# Minibinder variants against a Treponema hemerythrin-like protein

The target was a hemerythrin-like domain-containing protein from Treponema.

Target sequence, possibly a single domain: MDMDLYITKHRVMQDYLRQLTNLVNGTIDKANAPLIAELINKTTGVLNMHLASEDHFVYPKLLESSDEKIRSITRSYMNEMTGIADSYLAFHKKFNTPSKILANIDEFKRTFKKVRDALLLRIDREEKELYTLTV

Starting binder: MTREERLEKKIKEQGFTKVQLEVFYALIKRISDYDDDDPDEDENVFIVYDAILDYAKDIPKNQ

The predicted pose of the binder on its target:
Amino acid sequence: MDMDLYITKHRVMQDYLRQLTNLVNGTIDKANAPLIAELINKTTGVLNMHLASEDHFVYPKLLESSDEKIRSITRSYMNEMTGIADSYLAFHKKFNTPSKILANIDEFKRTFKKVRDALLLRIDREEKELYTLTV
Amino acid sequence: MTREERLEKKIKEQGFTKVQLEVFYALIKRISDYDDDDPDEDENVFIVYDAILDYAKDIPKNQ
């Protein structure tokens, strides 16, 4: 199974998260909140389509493996992702516009860093473990 | 025009396969829990939808 599309989309999400990190580490104000919201919404779209694509094409194939260890690892990844996706959805609903971000900048920064770290760790684990099982 | 009507127009313009549409509608249902009567969200919600549509163009059509 060719994972190049999934890795390409990982690079897109990583780039959005890098840009967001640079903005979050600086001053957030009316001038840059629209760009911050734009990057969050783009990340949300890419992430959710990425998850839907994994659910349709990646996990079903791995769950058909004759190797129980592969099936067990796959189920663990699926269970963990549900929690990551729910946390990201809550973050997105709370901060999906410039006005919502500006209304509580400190909570936005703290919550962004938590969901960012979870996503970046998950991307790394997918590429180093999960995707290697599709050969 | 409502968000739903705008989204349906954008989807029809893409010519997606049945599989792509199934993935789309399952996902859209999950994230369309936005307040439909809040036009202040419209611009930001459509950034999400546009990113989804753009990603879907890279999915092989004969999956």
């Amino acid at each position: 199974m060719d994972m190049d599309l999934y890795i390409t989309k990982h690079r897109v999400m990583q780039d959005y998260l890098r840009q967001l990190t640079n903005l979050v580490n600086g001053t957030i104000d009316k001038a840059n909140a629209p760009l911050i919201a734009e990057l969050i919404n783009k990340t949300t779209g890419v992430l959710n389509m990425h998850l839907a694509s994994e659910d349709h094409f990646v996990y079903p194939k791995l769950l058909e493996s004759s190797d129980e260890k592969i099936r067990s690892i796959t189920r663990s990844y699926m269970n963990e992702m549900t929690g990551i996706a729910d946390s990201y959805l809550a973050f997105h609903k709370k901060f999906n516009t410039p006005s919502k971000i500006l209304a509580n900048i400190d909570e936005f920064k703290r919550t962004f860093k938590k969901v960012r770290d979870a996503l970046l760790l998950r991307i790394d684990r997918e590429e180093k473990e999960l995707y290697t099982l599709t050969v | 025009m409502t968000r739903e009507e705008r989204l349906e127009k954008k989807i029809k313009e893409q010519g997606f396969t049945k599989v792509q549409l199934e993935v789309f509608y399952a996902l859209i249902k999950r994230i369309s829990d936005y307040d439909d009567d809040d036009p202040d969200e419209d611009e930001n919600v459509f950034i999400v939808y546009d990113a989804i549509l753009d990603y879907a163009k890279d999915i092989p059509k004969n999956q």

Every structure and outcome here was computed, and none was measured.

Design 1. Asp33Glu, in a binder loop, left predicted binding about level. The aspartate had only grazed target Lys93, and the longer glutamate found no steady partner. With the charge preserved and so little contact at stake, there was probably little to change. The starting binder remained the incumbent.

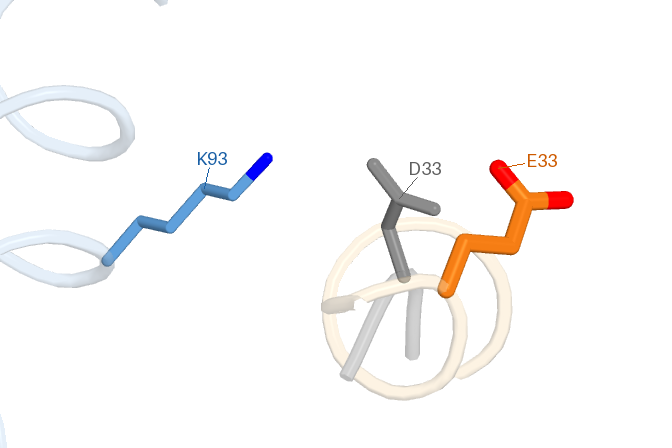
Asp33Glu near target Lys93, with the old side chain gray, the new one orange and the target's residues blue. The close-ups each come from a single predicted structure, whose polar contacts are dashed; the text counts only contacts that most of the models share.

Design 2. Val48Asp, in helix 3, was predicted to diminish binding sharply and was dropped. The valine had rested against target Asn41 and Thr44, whereas the variant could not be placed reliably on the target. A likely reason was the cost of stripping water from a charged group to fit it where a small hydrophobic one had been.

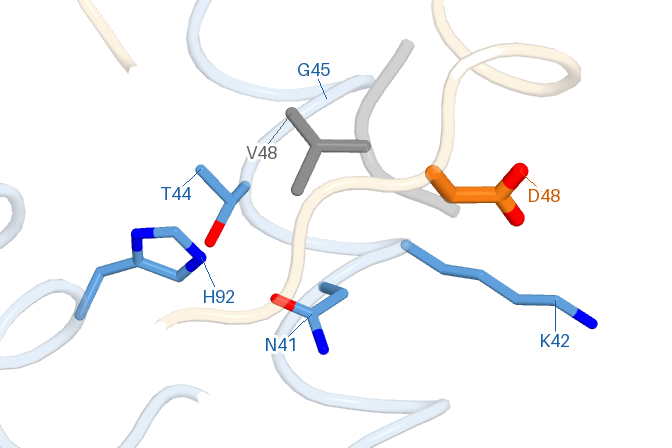
Val48Asp laid onto the earlier design's pose, near target Asn41, Thr44 and Gly45.

Design 3. Leu27Phe, in helix 2, underperformed in silico and was set aside. Both side chains lay against target Asn48 and Met49, and binder Val23 even added a contact with target Ser53. The contacts did not explain the loss, though a rigid ring may have been too bulky here.

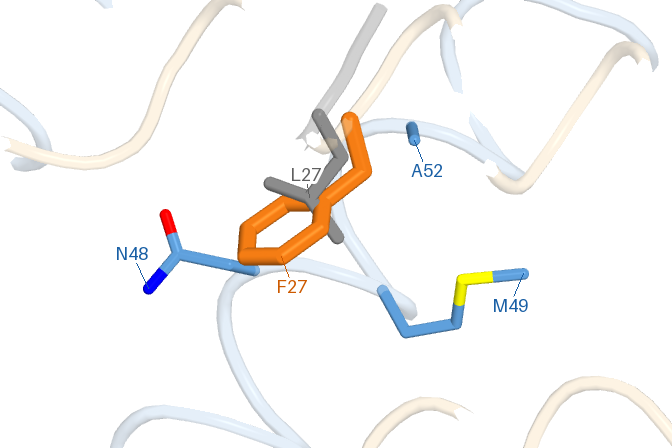
Leu27Phe beside target Asn48, Met49 and Ala52.

Design 4. Ile28Leu and Lys29Glu in helix 2, with Asp58Glu in helix 3, made no clear difference to predicted binding. Positions 28 and 29 had no lasting target contact before or after. Glu58 kept the salt bridge to target Lys9, though not the aspartate's packing against it, suggesting that either acid could serve. The incumbent stayed.

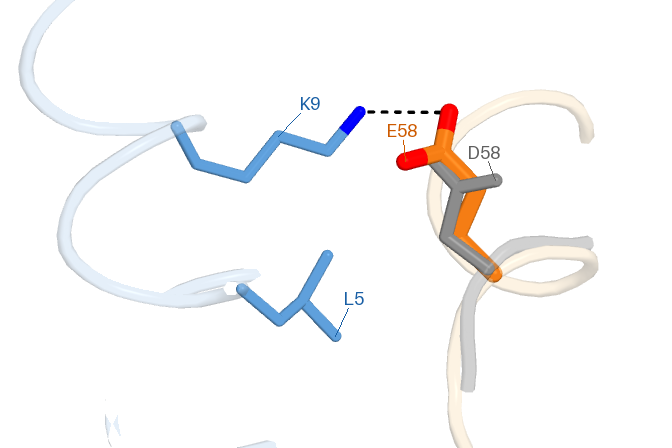
Asp58Glu with target Leu5 and Lys9.

Design 5. Asp40Gly, Tyr55Leu and Ala56Thr, all in helix 3, produced a large predicted loss and were discarded. No dependable binding pose emerged. Binder Tyr55 had nestled among target Lys9, Val46, Met49 and His50, hydrogen bonding to the histidine, while the other two positions had hardly touched the target. Leucine lacks both ring and hydroxyl, which made it the leading suspect, but glycine and threonine can also weaken a helix, and no mutation was tested alone.

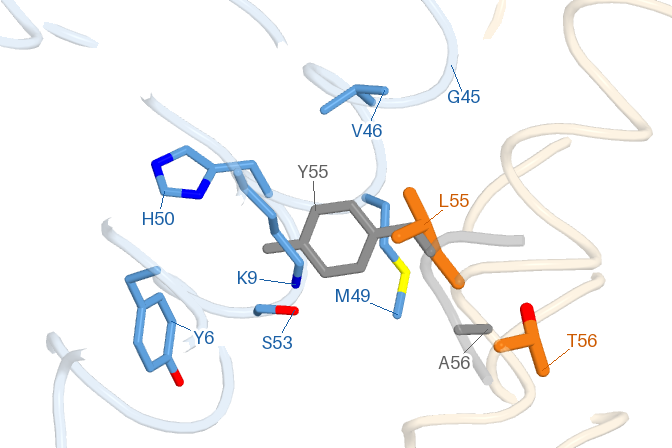
Tyr55Leu and Ala56Thr among target Lys9, Val46, Met49 and His50.

Design 6. Glu41Thr, in helix 3, was predicted to boost binding greatly, and the variant became the incumbent. The local contacts did not account for this: glutamate had offered a hydrogen bond to target Asn96 and a salt bridge to Lys100, while threonine merely brushed Thr97. The benefit may have come from the binder's nearby loop, where Asp33 gained a backbone hydrogen bond to target Asn96, and Tyr34 packed against that residue and hydrogen bonded to target Asn41.

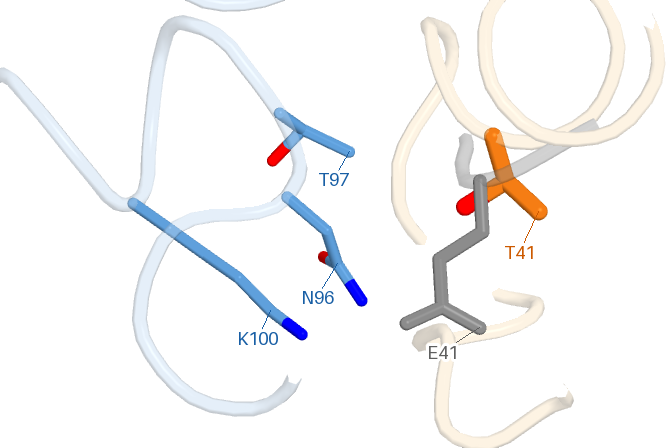
Glu41Thr near target Asn96, Thr97 and Lys100.

Design 7. Arg30Lys in helix 2, Tyr34Val in the loop and Thr41Leu in helix 3 gave a far poorer predicted binder. Position 30 traded a salt bridge with target Asp86 for contacts with Leu89 and Lys93. Val34 touched target Lys93 but could not replace the tyrosine's hydrogen bonds to Asn41 and His92, and binder Leu41 made only glancing contact. Disruption of the loop's polar network was a plausible cause, though the three effects could not be separated. None was kept.

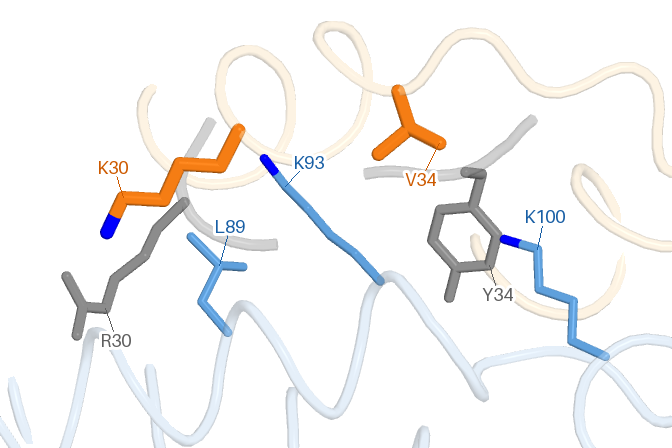
Tyr34Val and Arg30Lys near target Leu89, Lys93 and Lys100, with the old binder laid onto the new pose.

Design 8. Phe24Val, in helix 2, brought a predicted loss, so the incumbent stood. The phenylalanine had no steady target partner, and the valine only skimmed target Met49. Binder Val19 and Val23 gained packing, while Ala51 lost touch with target Lys42. These shifts offered no clear explanation.

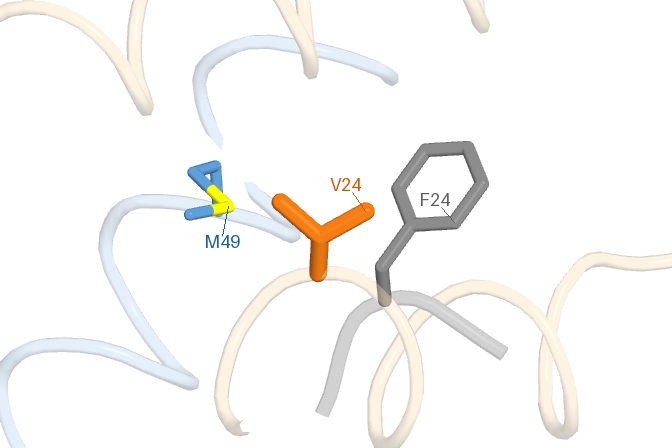
Phe24Val beside target Met49.

Design 9. The loop mutation Asp35Ile underperformed in silico and was not adopted. Aspartate had formed a salt bridge with target Lys100, whereas the uncharged isoleucine scarcely reached His92. The hydrogen bonds that binder Asp33 and Tyr34 had gained in design 6 also vanished, so the salt bridge may have been holding that loop arrangement together.

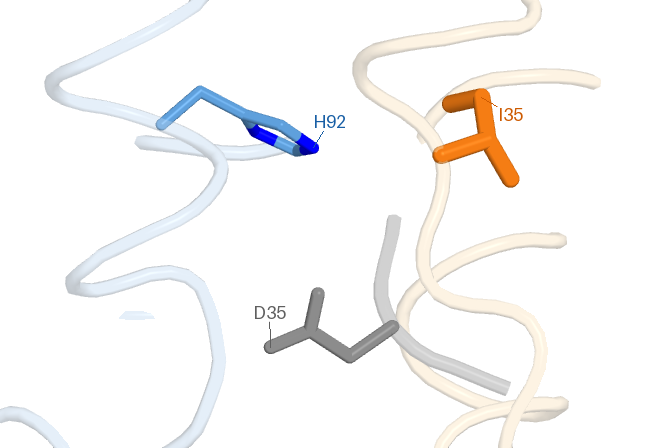
Asp35Ile near target His92, with the old binder laid onto the new pose.

Design 10. Phe24Val and Leu27Ala in helix 2, together with the reversal Thr41Glu in helix 3, outperformed the incumbent in silico, and all three were carried forward. Val24 now packed against target Met49, and Ala27 still reached both Asn48 and Met49. Binder Glu41 recovered its bonds to target Asn96 and Lys100, while the loop's hydrogen bonds from design 6 disappeared. Smaller side chains may have let helix 2 settle more snugly. Since Val24 alone had hurt, and Glu41 had earlier trailed threonine, the gain could have reflected Ala27 or the combination.

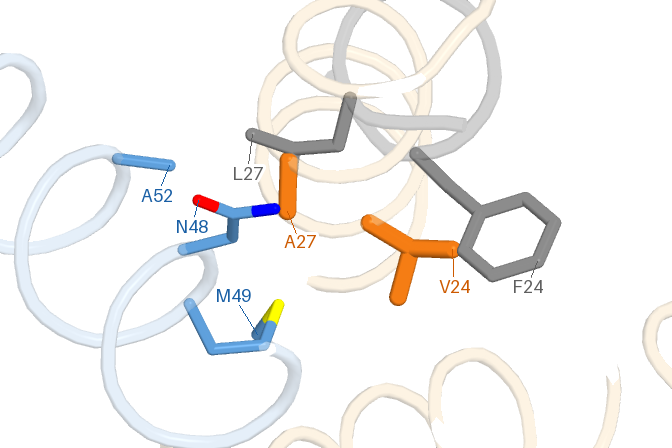
Leu27Ala and Phe24Val with target Asn48, Met49 and Ala52.

Design 11. With Asp38Gln, in the loop, predicted binding was essentially unchanged, and the incumbent held. Faint contacts with target Thr97 and Lys100 fell away, and binder Tyr34 shifted from target His92 to Leu89 and Ala90. The charge at this peripheral position apparently mattered little.

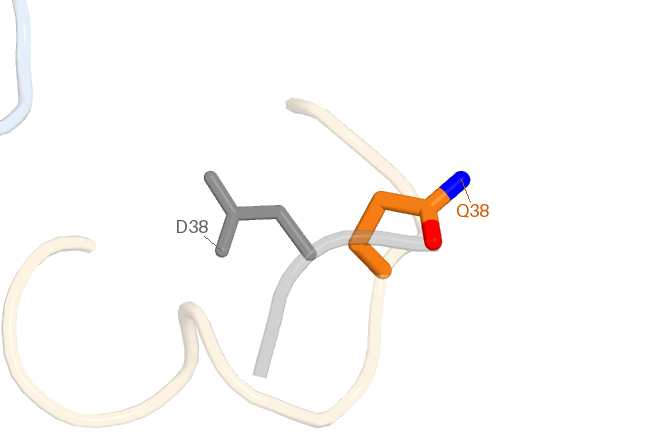
Asp38Gln, with the old binder laid onto the new pose and no target residue near enough to draw.

Design 12. Ile47Leu, in helix 3, was neutral in silico and was not retained. Leucine kept the contacts with target Glu38 and Asn41 but lost the one with Lys42. The site seemed to accept either branching pattern in a hydrophobic side chain of this size.

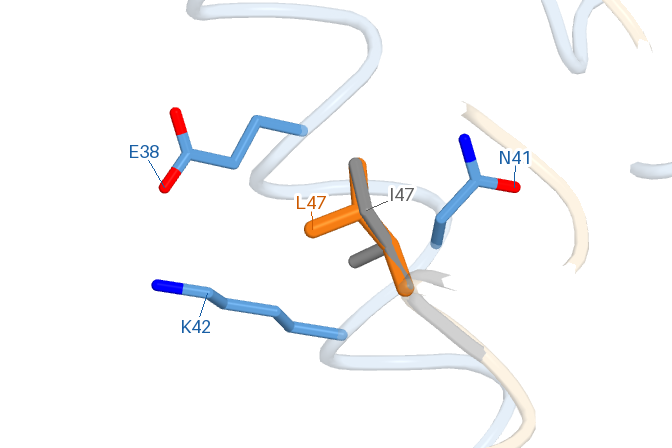
Ile47Leu against target Glu38, Asn41 and Lys42.

Design 13. Asp35Ile, tried in the loop of the design 10 binder, gave a predicted gain and a new incumbent. Unlike in design 9, the aspartate had no steady target contact, so there was no salt bridge to sacrifice. Isoleucine again only grazed target His92, while binder Tyr34 moved from that histidine to target Leu89 and Ala90. The same move had brought no benefit in design 11, so the contacts explained the missing penalty better than the gain.

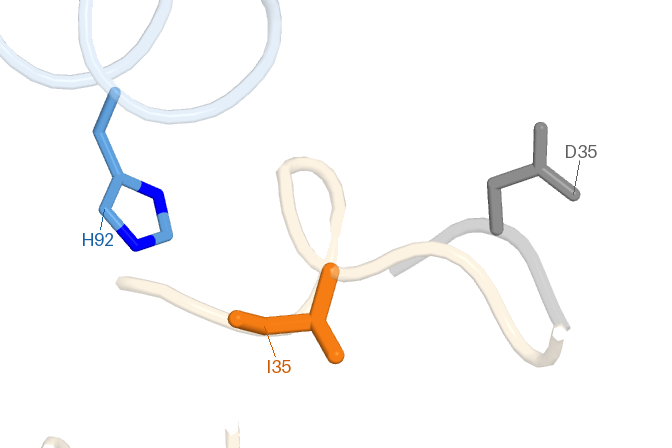
Asp35Ile beside target His92, with the previous binder laid onto the new pose.

Design 14. Glu22Ser and Arg30Met in helix 2, plus Asp58Pro in helix 3, roughly tied with the incumbent in silico and were left behind. Ser22 preserved a hydrogen bond to target His56. Met30 lay against target Leu51 and Ala52 without arginine's bonds to Asn48 and Asp55, and Pro58 exchanged the salt bridge to target Lys9 for contact with Leu5. Binder Tyr55 also lost its hydrogen bond to target His50. New hydrophobic packing may have offset the polar losses.

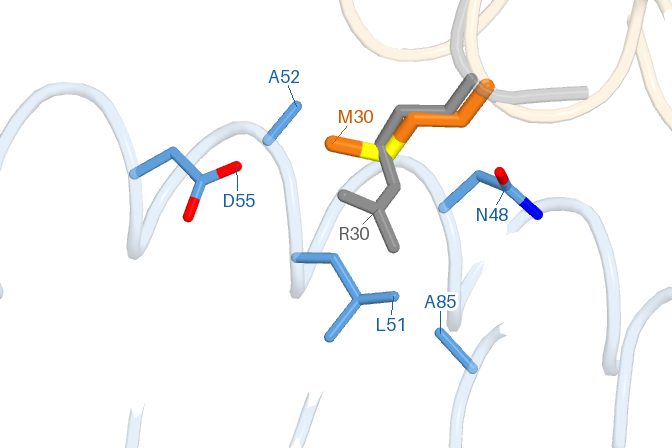
Arg30Met among target Asn48, Leu51, Ala52 and Asp55.

Design 15. Asp33Glu, now on the design 13 binder, neither boosted nor diminished predicted binding appreciably. Either acid made only fleeting contact with target Lys93, consistent with a loop side chain at the edge of the interface. The incumbent kept its aspartate.

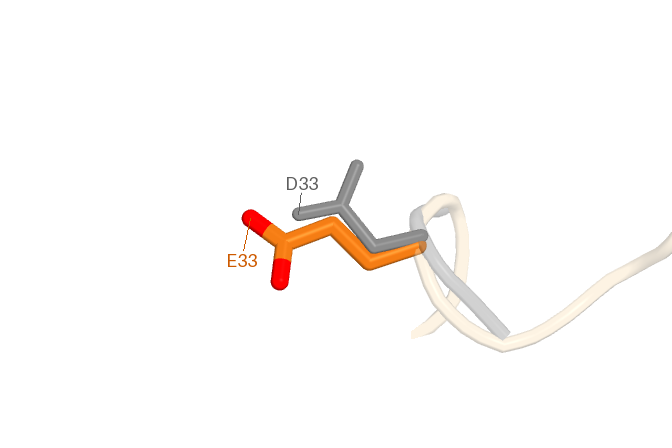
Asp33Glu, with no target residue close enough to show.

Design 16. Val23Trp in helix 2, Ile35Ser in the loop and Asn44Ser in helix 3 made a much poorer predicted binder and were rejected. Valine had fitted among target Met49, Ala52, Ser53, His56 and Phe57. Tryptophan lost Ala52 and Phe57, and binder Val19 and Glu22 also lost contacts, as though the large ring had pushed helix 2 away. Ser35 had no steady partner, while Ser44 still hydrogen bonded to target Asn41. Crowding at position 23 was the likeliest cause, but it was not isolated.

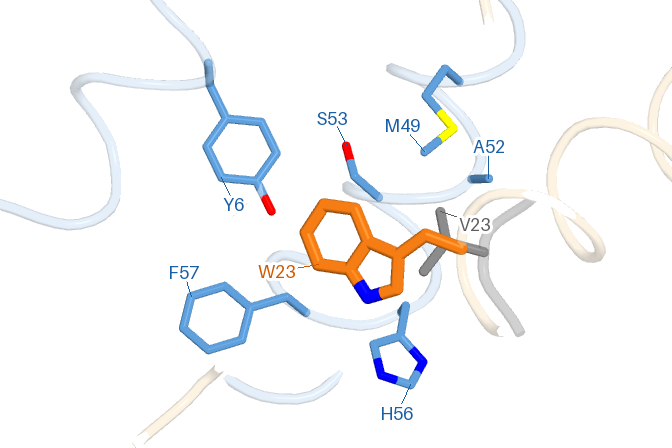
Val23Trp among target Met49, Ala52, Ser53, His56 and Phe57.

The best overall was design 13, a far better predicted binder than the start, with a confidently modelled interface. It differed from the start by Phe24Val, Leu27Ala and Asp35Ile.

Final sequence: MTREERLEKKIKEQGFTKVQLEVVYAAIKRISDYIDDDPDEDENVFIVYDAILDYAKDIPKNQ

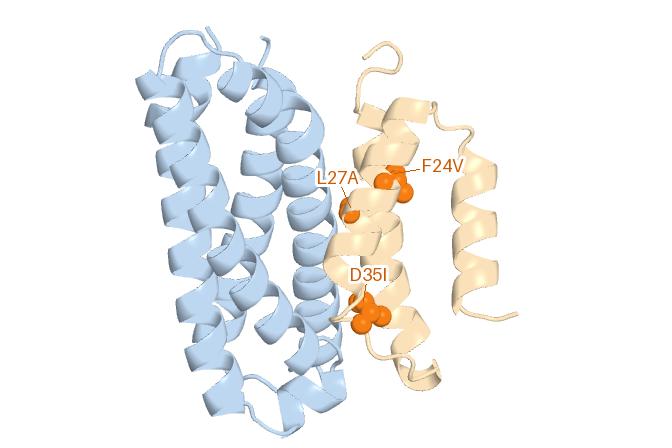
The final complex, with the target pale blue, the binder pale orange and the side chains that differ from the start as orange spheres.

Against this target, the predictions favored two closely fitting helices. On binder helix 3, that meant a small hydrophobic Val48 against target Asn41 and Thr44, isoleucine or leucine at position 47, and Ala51 and Ile52 over target Gly45. Binder Tyr55 supplied a broad aromatic side chain beside target Met49 and His50. On helix 2, they favored compact side chains: Val19 at target Phe57, Val23 in the patch from Met49 to Phe57, and Ala27 in combination with Val24.

Around that core, the best model paired binder Asp36 and Glu41 with target Lys100, Arg30 with target Asp55, and Asp58 with target Lys9, though such charge pairs were not always essential. The preferred residues at binder positions 35 and 41 appeared to depend on the surrounding sequence, with isoleucine at 35 favored only when it displaced no salt bridge. The predictions argued against an acid at position 48 and a bulky ring at 27. Less directly, because the evidence came from combined mutations, they also disfavored a large residue at 23 and the loss of Tyr34 or Tyr55.